Redesigning a minibinder against a BrnT family toxin

The starting design is a helical minibinder of 93 residues that lies against a bacterial BrnT family toxin, mainly through its third helix, with help from the fourth. All structures and binding outcomes here are computed predictions, and none comes from an assay.

Target sequence: MKFEWDDLKARRNAAKHGVSFKIATYAFDDPHGIVIDDNEHSLYEIRQLLVADSIQGILTVSFTTRSQGQIIRIINARQATHNERRVYNENKGG

Starting design: MTFEEYLEIVRKEAYEILKDRKLIDEFIEELRKIYNSNISKEEKIMRLLKAINIFQIQARPSLRASPNPKEKFDELKKLAKEAKKTMKKIVLQ

Co-folded model of the target and the binder:
């Protein structure tokens, strides 16, 4: 699985949220990650959310796919909210 | 139930959700390879669950073209959740 992103968005994301997109790639290795539809109205591509653990805690990563899912394009990454962490922990427990 | 018997259940259910049978068959083969590999039960579970997440990621773009994509997204999510639970149980038996 390959990752890509816009370097300017990555810098803005790091400044705003304190999360590098490079760190966000580790979330995709979490077997307990939760893949969620992004219910916002996307006009041209399906955006997905991943709530998953990383080396810096549980993140919420916004992404889309390219090349029939062979490439993950990271759009946004932030620390999971309290509610997102609760859902993640409940799903992991069983 | 054996792992092979459950894989066929998952294949049939996935065929009802999406049209990309090649993607489904590749997913099922990946699961079979993980289960039959010479690795620990814990590692099998981790790799099976990761493979299910990757399948969800790869399948969702094709579901957008369906007549009722939100319903199909929900069906895929339900299938993935049950597959994670059941495969973990089978490996730990």
């Amino acid at each position: 699985m390959k990752f890509e992103w816009d370097d300017l968005k990555a810098r803005r994301n790091a400044a705003k949220h304190g999360v590098s997109f490079k760190i966000a790639t580790y979330a995709f290795d979490d077997p307990h990650g939760i893949v969620i539809d992004d219910n916002e109205h996307s006009l041209y591509e399906i955006r997905q959310l991943l709530v998953a653990d990383s080396i810096q805690g549980i993140l919420t990563v916004s992404f889309t796919t390219r090349s029939q899912g062979q490439i993950i394009r990271i759009i946004n990454a932030r620390q999971a909210t309290h509610n997102e962490r609760r859902v993640y922990n409940e799903n992991k427990g069983g | 139930m054996t792992f092979e018997e459950y894989l066929e259940i998952v294949r049939k259910e996935a065929y009802e959700i999406l049209k990309d049978r090649k993607l489904i068959d590749e997913f099922i083969e990946e699961l079979r390879k993980i289960y039959n590999s010479n690795i620990s039960k814990e590692e099998k579970i981790m790799r099976l669950l990761k493979a299910i997440n990757i399948f969800q990621i790869q399948a969702r773009p094709s579901l957008r073209a369906s007549p009722n994509p939100k319903e199909k997204f929900d069906e895929l999510k339900k299938l993935a959740k049950e597959a994670k639970k059941t495969m973990k149980k089978i490996v730990l038996q």

Along helix 3, Met46 and Leu49 rest on target Pro31, and Ile57 sits against target Phe28, Val35 and Phe63. Lys50 and Arg60 form salt bridges with target Asp29 and Asp37, respectively. Residues belong to the binder unless marked as the target's. Each variant is made from the best design so far, the parent, and compared with it.

1. Problem: What do L49E and R64F, both in helix 3, do to the starting design? Solution: They are predicted to diminish binding sharply. Leu49 lies on target Pro31 and Arg64 on target Ile46, but the variant has no reliable placement. A carboxylate may be a poor partner for proline's nonpolar ring, though either edit could be responsible.

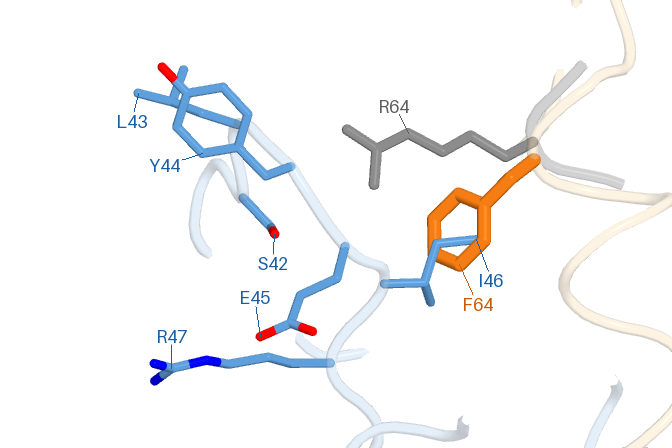
R64F laid onto the parent's pose near target Tyr44 and Ile46, with the old side chain gray, the new one orange and target residues blue. These views use one predicted model apiece and draw its polar contacts as dashes; the text counts only contacts that most of the models share.

2. Problem: How does L49R fare with R60V? Solution: The variant comes out far behind in the prediction, and its position on the target is uncertain. Besides its salt bridge, Arg60 hydrogen-bonds to the backbone of target Val35 and leans on target Gln48. Valine has neither the charge nor the reach for this role.

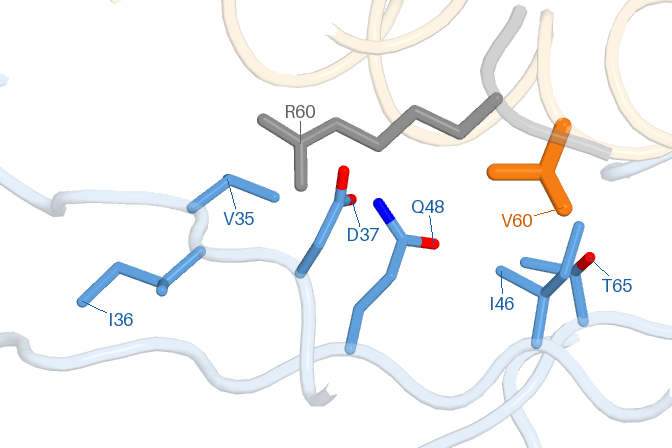
R60V beside target Val35, Asp37 and Gln48.

3. Problem: What follows from Q58H in helix 3 and K84F in helix 4? Solution: The modelled interaction gets much weaker. Gln58 touches target Gly69, while Lys84 hydrogen-bonds to the backbone of target Gly33, which a phenyl ring cannot do. With no dependable pose, that loss is only a possible cause.

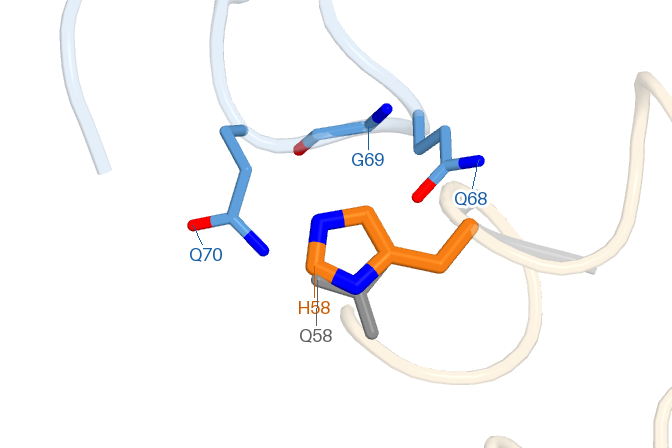
Q58H laid onto the parent's pose by target Gln68, Gly69 and Gln70.

4. Problem: What happens with I57S and F73N? Solution: This variant underperforms badly in silico and finds no convincing pose. Ile57 covers the target's hydrophobic patch at Phe28, Val35 and Phe63, and Phe73 lies against target Asp37. Smaller, polar replacements probably bury too little surface.

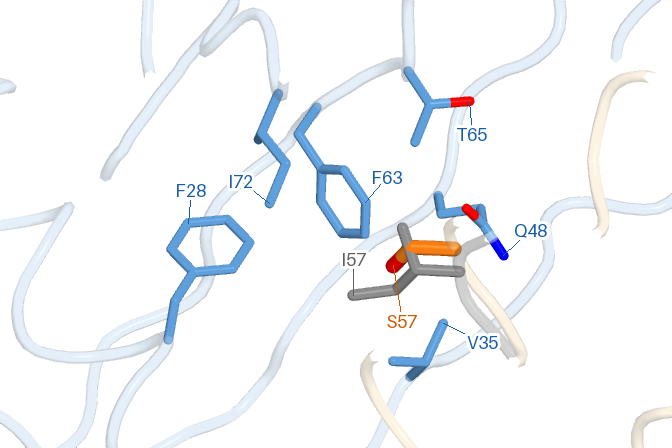
I57S facing target Phe28, Val35 and Phe63.

5. Problem: What if L49R is paired with R60D? Solution: The pair is computed to be strongly unfavorable, with no settled pose. Aspartate puts a negative charge where Arg60 pairs with target Asp37, so repulsion is plausible. This variant shares L49R with variant 2, however, so neither isolates position 60.

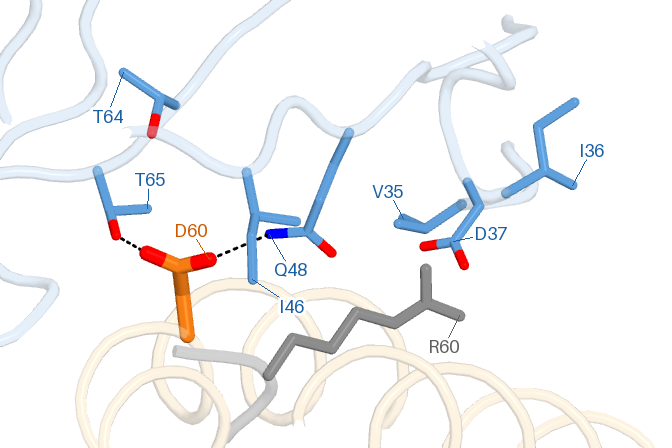
R60D near target Asp37, Ile46 and Gln48.

6. Problem: How do two isoleucines, L49I and K84I, affect the design? Solution: Predicted binding falls steeply, and the binder cannot be placed with confidence. Isoleucine keeps position 49 nonpolar but branches near the backbone, which may fit target Pro31 less well. At position 84 it cannot make lysine's hydrogen bond to target Gly33.

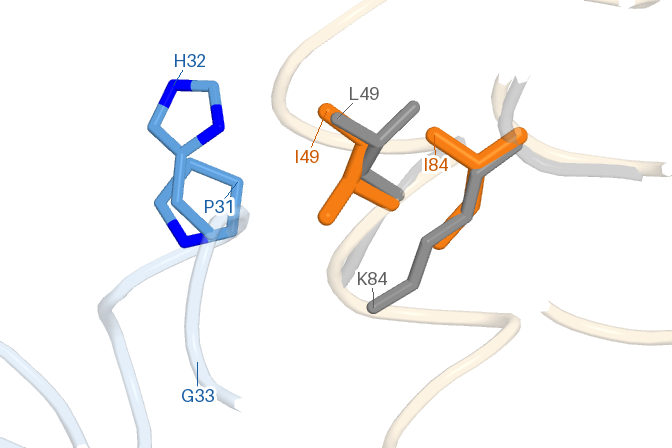
L49I and K84I laid onto the parent's pose near target Pro31, His32 and Gly33.

7. Problem: What comes of I57L with Q58K? Solution: The modelled interaction becomes far weaker, leaving no trustworthy pose. Leucine is as hydrophobic as isoleucine, so the patch around target Phe28 may be sensitive to shape. The new lysine, replacing the glutamine beside target Gly69, could equally be the cause.

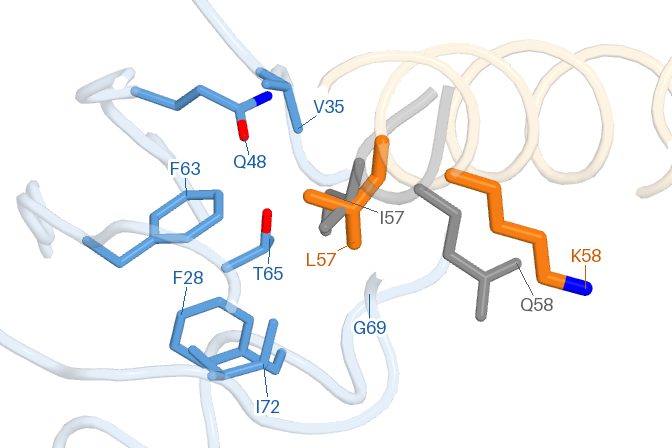
I57L and Q58K with target Phe28, Val35, Phe63 and Gly69.

8. Problem: What is the effect of M46A and Q58R? Solution: They are predicted to boost binding, and the variant becomes the parent. Ala46 still touches target Pro31, so methionine's length appears unnecessary. Arg58 meets target Gly69 as glutamine did. These unchanged contacts do not explain the gain or show which edit supplies it.

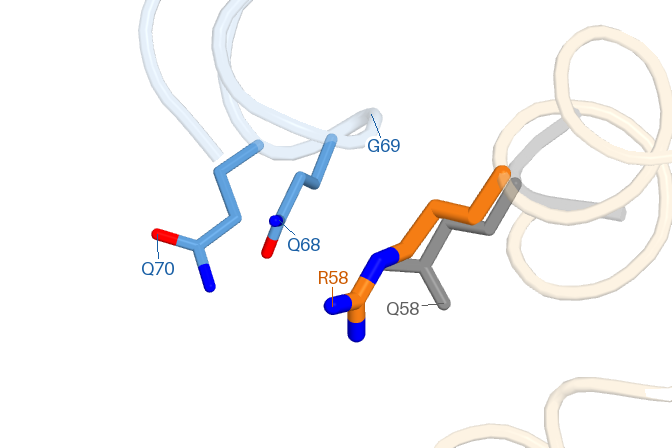
Q58R next to target Gln68, Gly69 and Gln70.

9. Problem: Where do L49F and R64Q leave the design? Solution: It comes out ahead in the prediction, and both edits carry forward. Phe49 extends leucine's contact with target Pro31 to target His32, and an aromatic face plausibly suits both rings. Gln64 stays on target Ile46 but lacks the hydrogen bond that the parent's Arg64 makes to the backbone of target Tyr44. Asn53 gains hydrogen bonds to the backbone of target Asp30 and Pro31, and Arg60 reaches target Ile46, while both stop resting on target Val35.

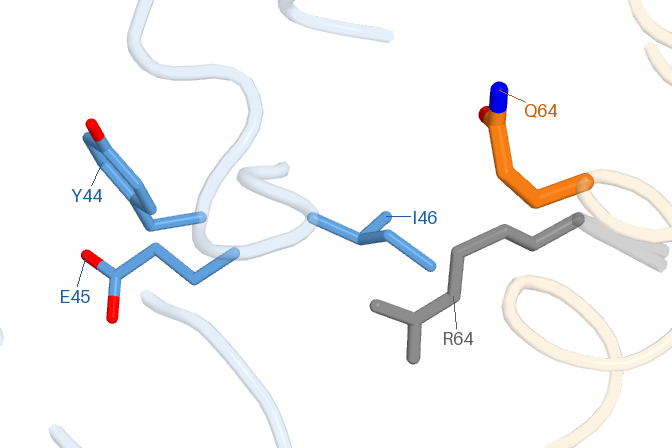
R64Q alongside target Tyr44, Glu45 and Ile46.

10. Problem: How does the new parent respond to F49R and K50Q? Solution: Binding is predicted to diminish greatly, and no clear pose emerges. The variant gives up the ring that covers target Pro31 and His32, along with the positive charge beside target Asp29. Either loss could matter.

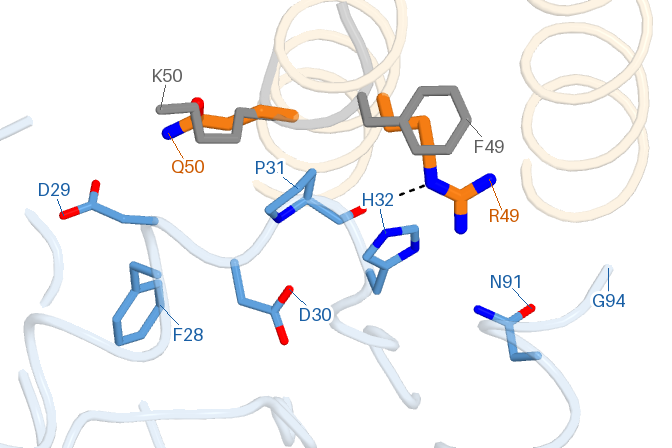
F49R and K50Q near target Asp29, Pro31 and His32.

11. Problem: What about nonpolar residues at the same sites, F49I and K50M? Solution: These are computed to be highly unfavorable, again without a reliable pose. Methionine resembles lysine's stalk but offers target Asp29 no charge, and isoleucine lacks a flat face for target Pro31 and His32. Hydrophobicity alone seems insufficient here.

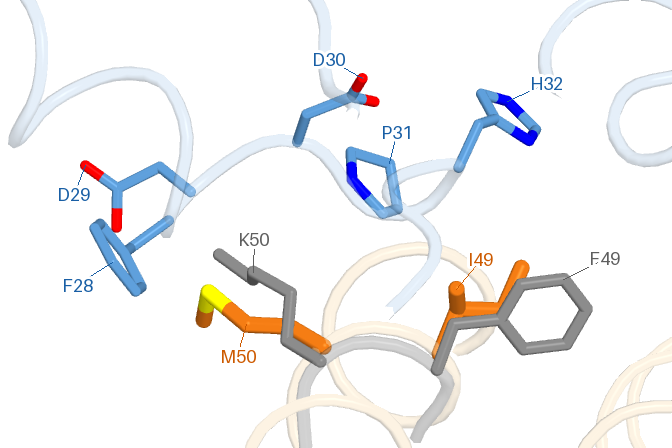
F49I and K50M beside target Asp29, Pro31 and His32.

12. Problem: What do the aromatic edits I54W and R58Y bring? Solution: The variant falls far behind in silico. Ile54 touches target Met1, whereas Trp54 also reaches target Phe28 and Ile72. Tyr58 keeps target Gly69 and adds target Met1. Despite this wider contact, and some gains elsewhere, Ile57 loses its backbone hydrogen bond to target Gln48. The bulky rings may nudge helix 3 out of position.

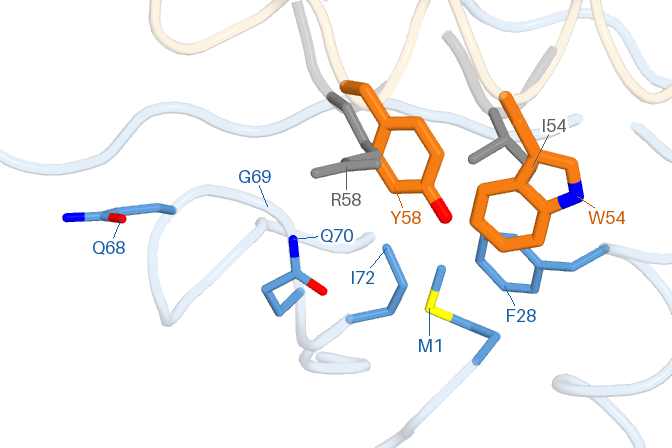
I54W and R58Y among target Met1, Phe28, Gly69 and Ile72.

13. Problem: What results from R58K together with Q64R, which restores a starting residue? Solution: The modelled interaction gets weaker. Lys58 still meets target Gly69, Arg64 still meets target Ile46, and Arg60 even adds close contact with target Asp37. The contacts leave the decline unexplained.

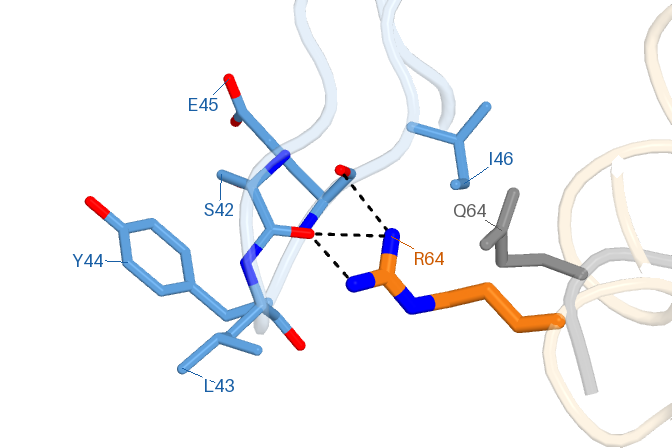
Q64R by target Tyr44, Glu45 and Ile46.

14. Problem: How does the design take A46T and N53G? Solution: Together they are predicted to diminish binding severely. Thr46 keeps alanine's contact with target Pro31. Asn53 hydrogen-bonds to the backbone of target Asp30, Pro31 and Gly33, but Gly53 makes no lasting contact. Losing the amide is the likelier cause, and glycine may also loosen the helix.

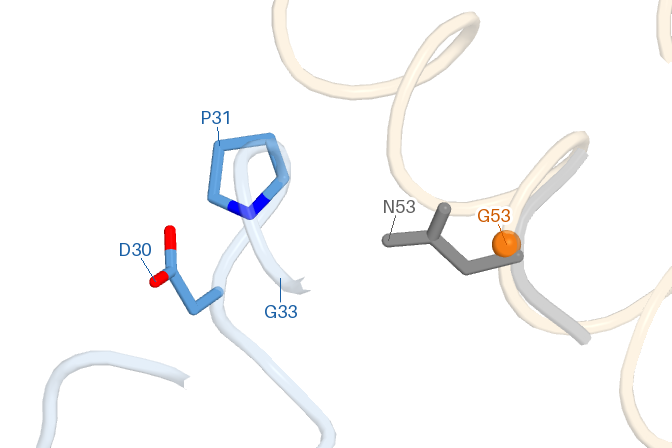
N53G opposite target Asp30, Pro31 and Gly33.

15. Problem: What changes with I54L in helix 3 and E71K in helix 4? Solution: The variant outperforms the parent in silico and replaces it. Leu54 rests on target Met1 as isoleucine did, and neither residue at position 71 steadily touches the target. Arg60 gains close contact with target Asp37, while Asn53 loses its bond to target Gly33. Leucine's preference for helices, or a more positive charge facing an acidic surface, might help, but the contacts offer no clear explanation.

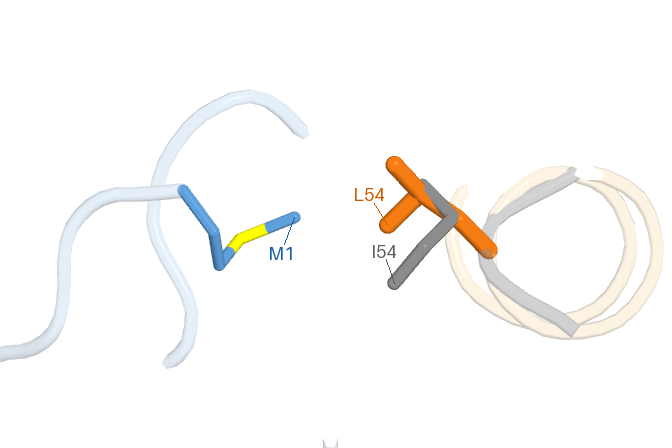
I54L next to target Met1.

16. Problem: How do F49L and L54M compare with this parent? Solution: They come out behind in the prediction. Met54 maintains the contact with target Met1, but Leu49 keeps only target Pro31 and loses target His32. Asn53 trades its hydrogen bond to target Pro31 for one to target Gly33, and touches target Val35 again. This partly reverses the changes in variant 9, suggesting that the ring helps seat the helix, although L54M may contribute.

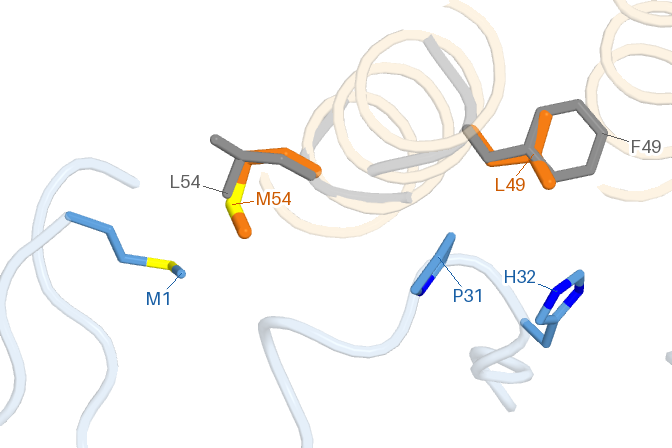
F49L and L54M with target Met1, Pro31 and His32.

17. Problem: What is the outcome of A46Y with I57H? Solution: The pair is computed to be very unfavorable, and the binder's placement becomes uncertain. Histidine brings a polar ring to the site where Ile57 covers target Phe28, Val35 and Phe63, probably a poor match. Tyrosine may also crowd target Pro31.

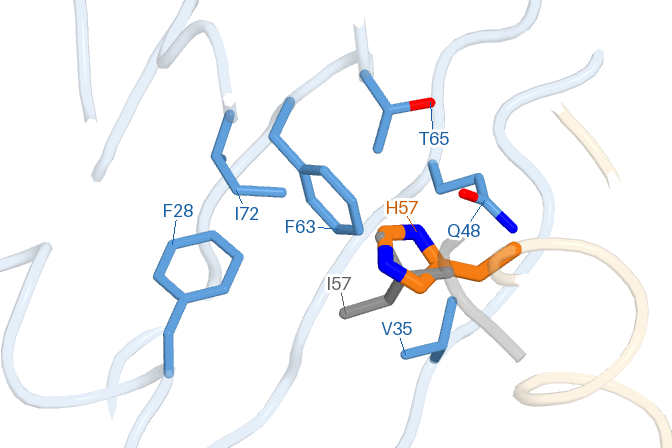
I57H in front of target Phe28, Val35 and Phe63.

18. Problem: What do R60G and F73E do? Solution: The modelled interaction weakens greatly. Gly60 loses the salt bridge to target Asp37 and only grazes target Ile46 and Gln48. Phe73 covers target Ile36 and Asp37, but Glu73 leaves the former and sets a like charge beside the latter. The backbone hydrogen bond to target Gln48 also shifts from Ile57 to Gln56. Exchanging attraction for repulsion at this aspartate is a likely cause.

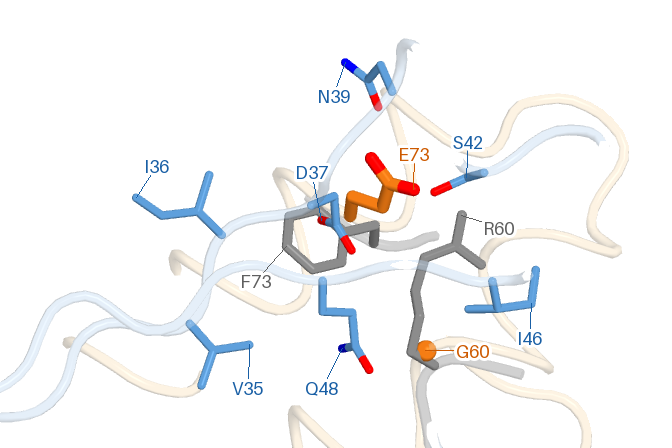
R60G and F73E around target Ile36, Asp37, Ile46 and Gln48.

19. Problem: How do F49V and L54W fare? Solution: The variant underperforms by a wide margin in silico, with no credible pose. Valine is probably too short to span target Pro31 and His32. Tryptophan may be too bulky beside target Met1, in keeping with variant 12, though neither variant tests it alone.

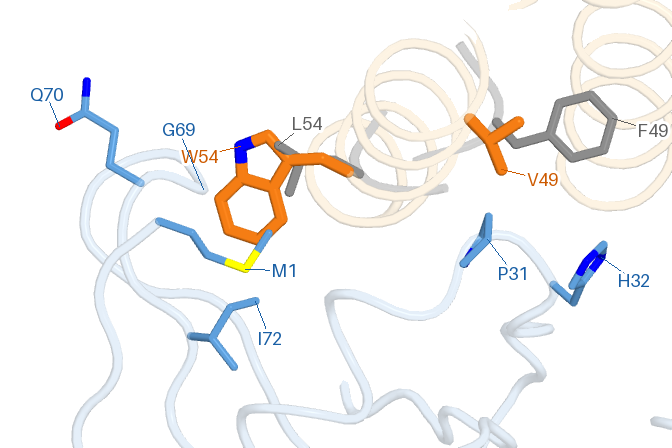
F49V and L54W near target Met1, Pro31 and His32.

The best design overall is variant 15, which carries M46A, L49F, I54L, Q58R, R64Q and E71K. It is predicted to bind far better than the start, with a confidently modelled interface.

Final design: MTFEEYLEIVRKEAYEILKDRKLIDEFIEELRKIYNSNISKEEKIARLFKAINLFQIRARPSLQASPNPKKKFDELKKLAKEAKKTMKKIVLQ

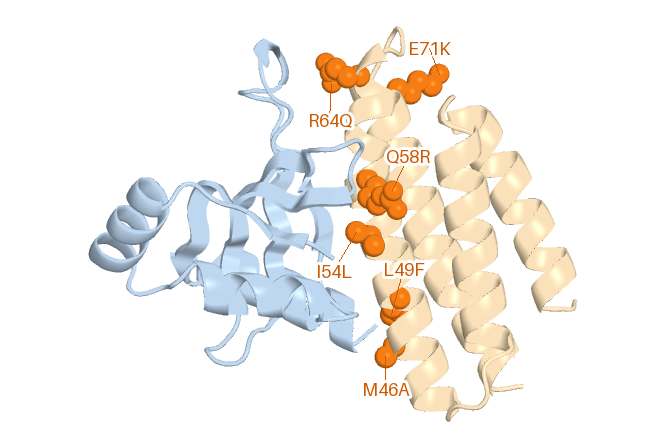
The final complex, with the target pale blue, the binder pale orange and side chains that differ from the start as orange spheres.

Because the edits come in pairs, what this target wants at each position is an inference. The predictions favor a helix anchored by Ile57, whose side chain covers target Phe28, Val35 and Phe63 while its backbone hydrogen-bonds to target Gln48. At the target's Pro31 loop, they favor a small Ala46, an aromatic Phe49 that also reaches target His32, and an Asn53 amide that bonds to the loop's backbone. The target's acidic residues appear to want positive partners: Lys50 by Asp29, and Arg60 paired with Asp37, with Phe73 alongside. The edges suit a medium-sized Leu54 on target Met1, Arg58 hydrogen-bonded to the backbone of target Gly69, and Gln64 on target Ile46. Lys71 accompanies a predicted gain without steady target contact.

The predictions argue against charged or beta-branched residues at binder position 49, tryptophan at 54, glycine at 53 or 60, and acidic side chains near target Asp37. They also favor leaving Ile57 alone, since every variant that replaces it, even with leucine, falls far behind.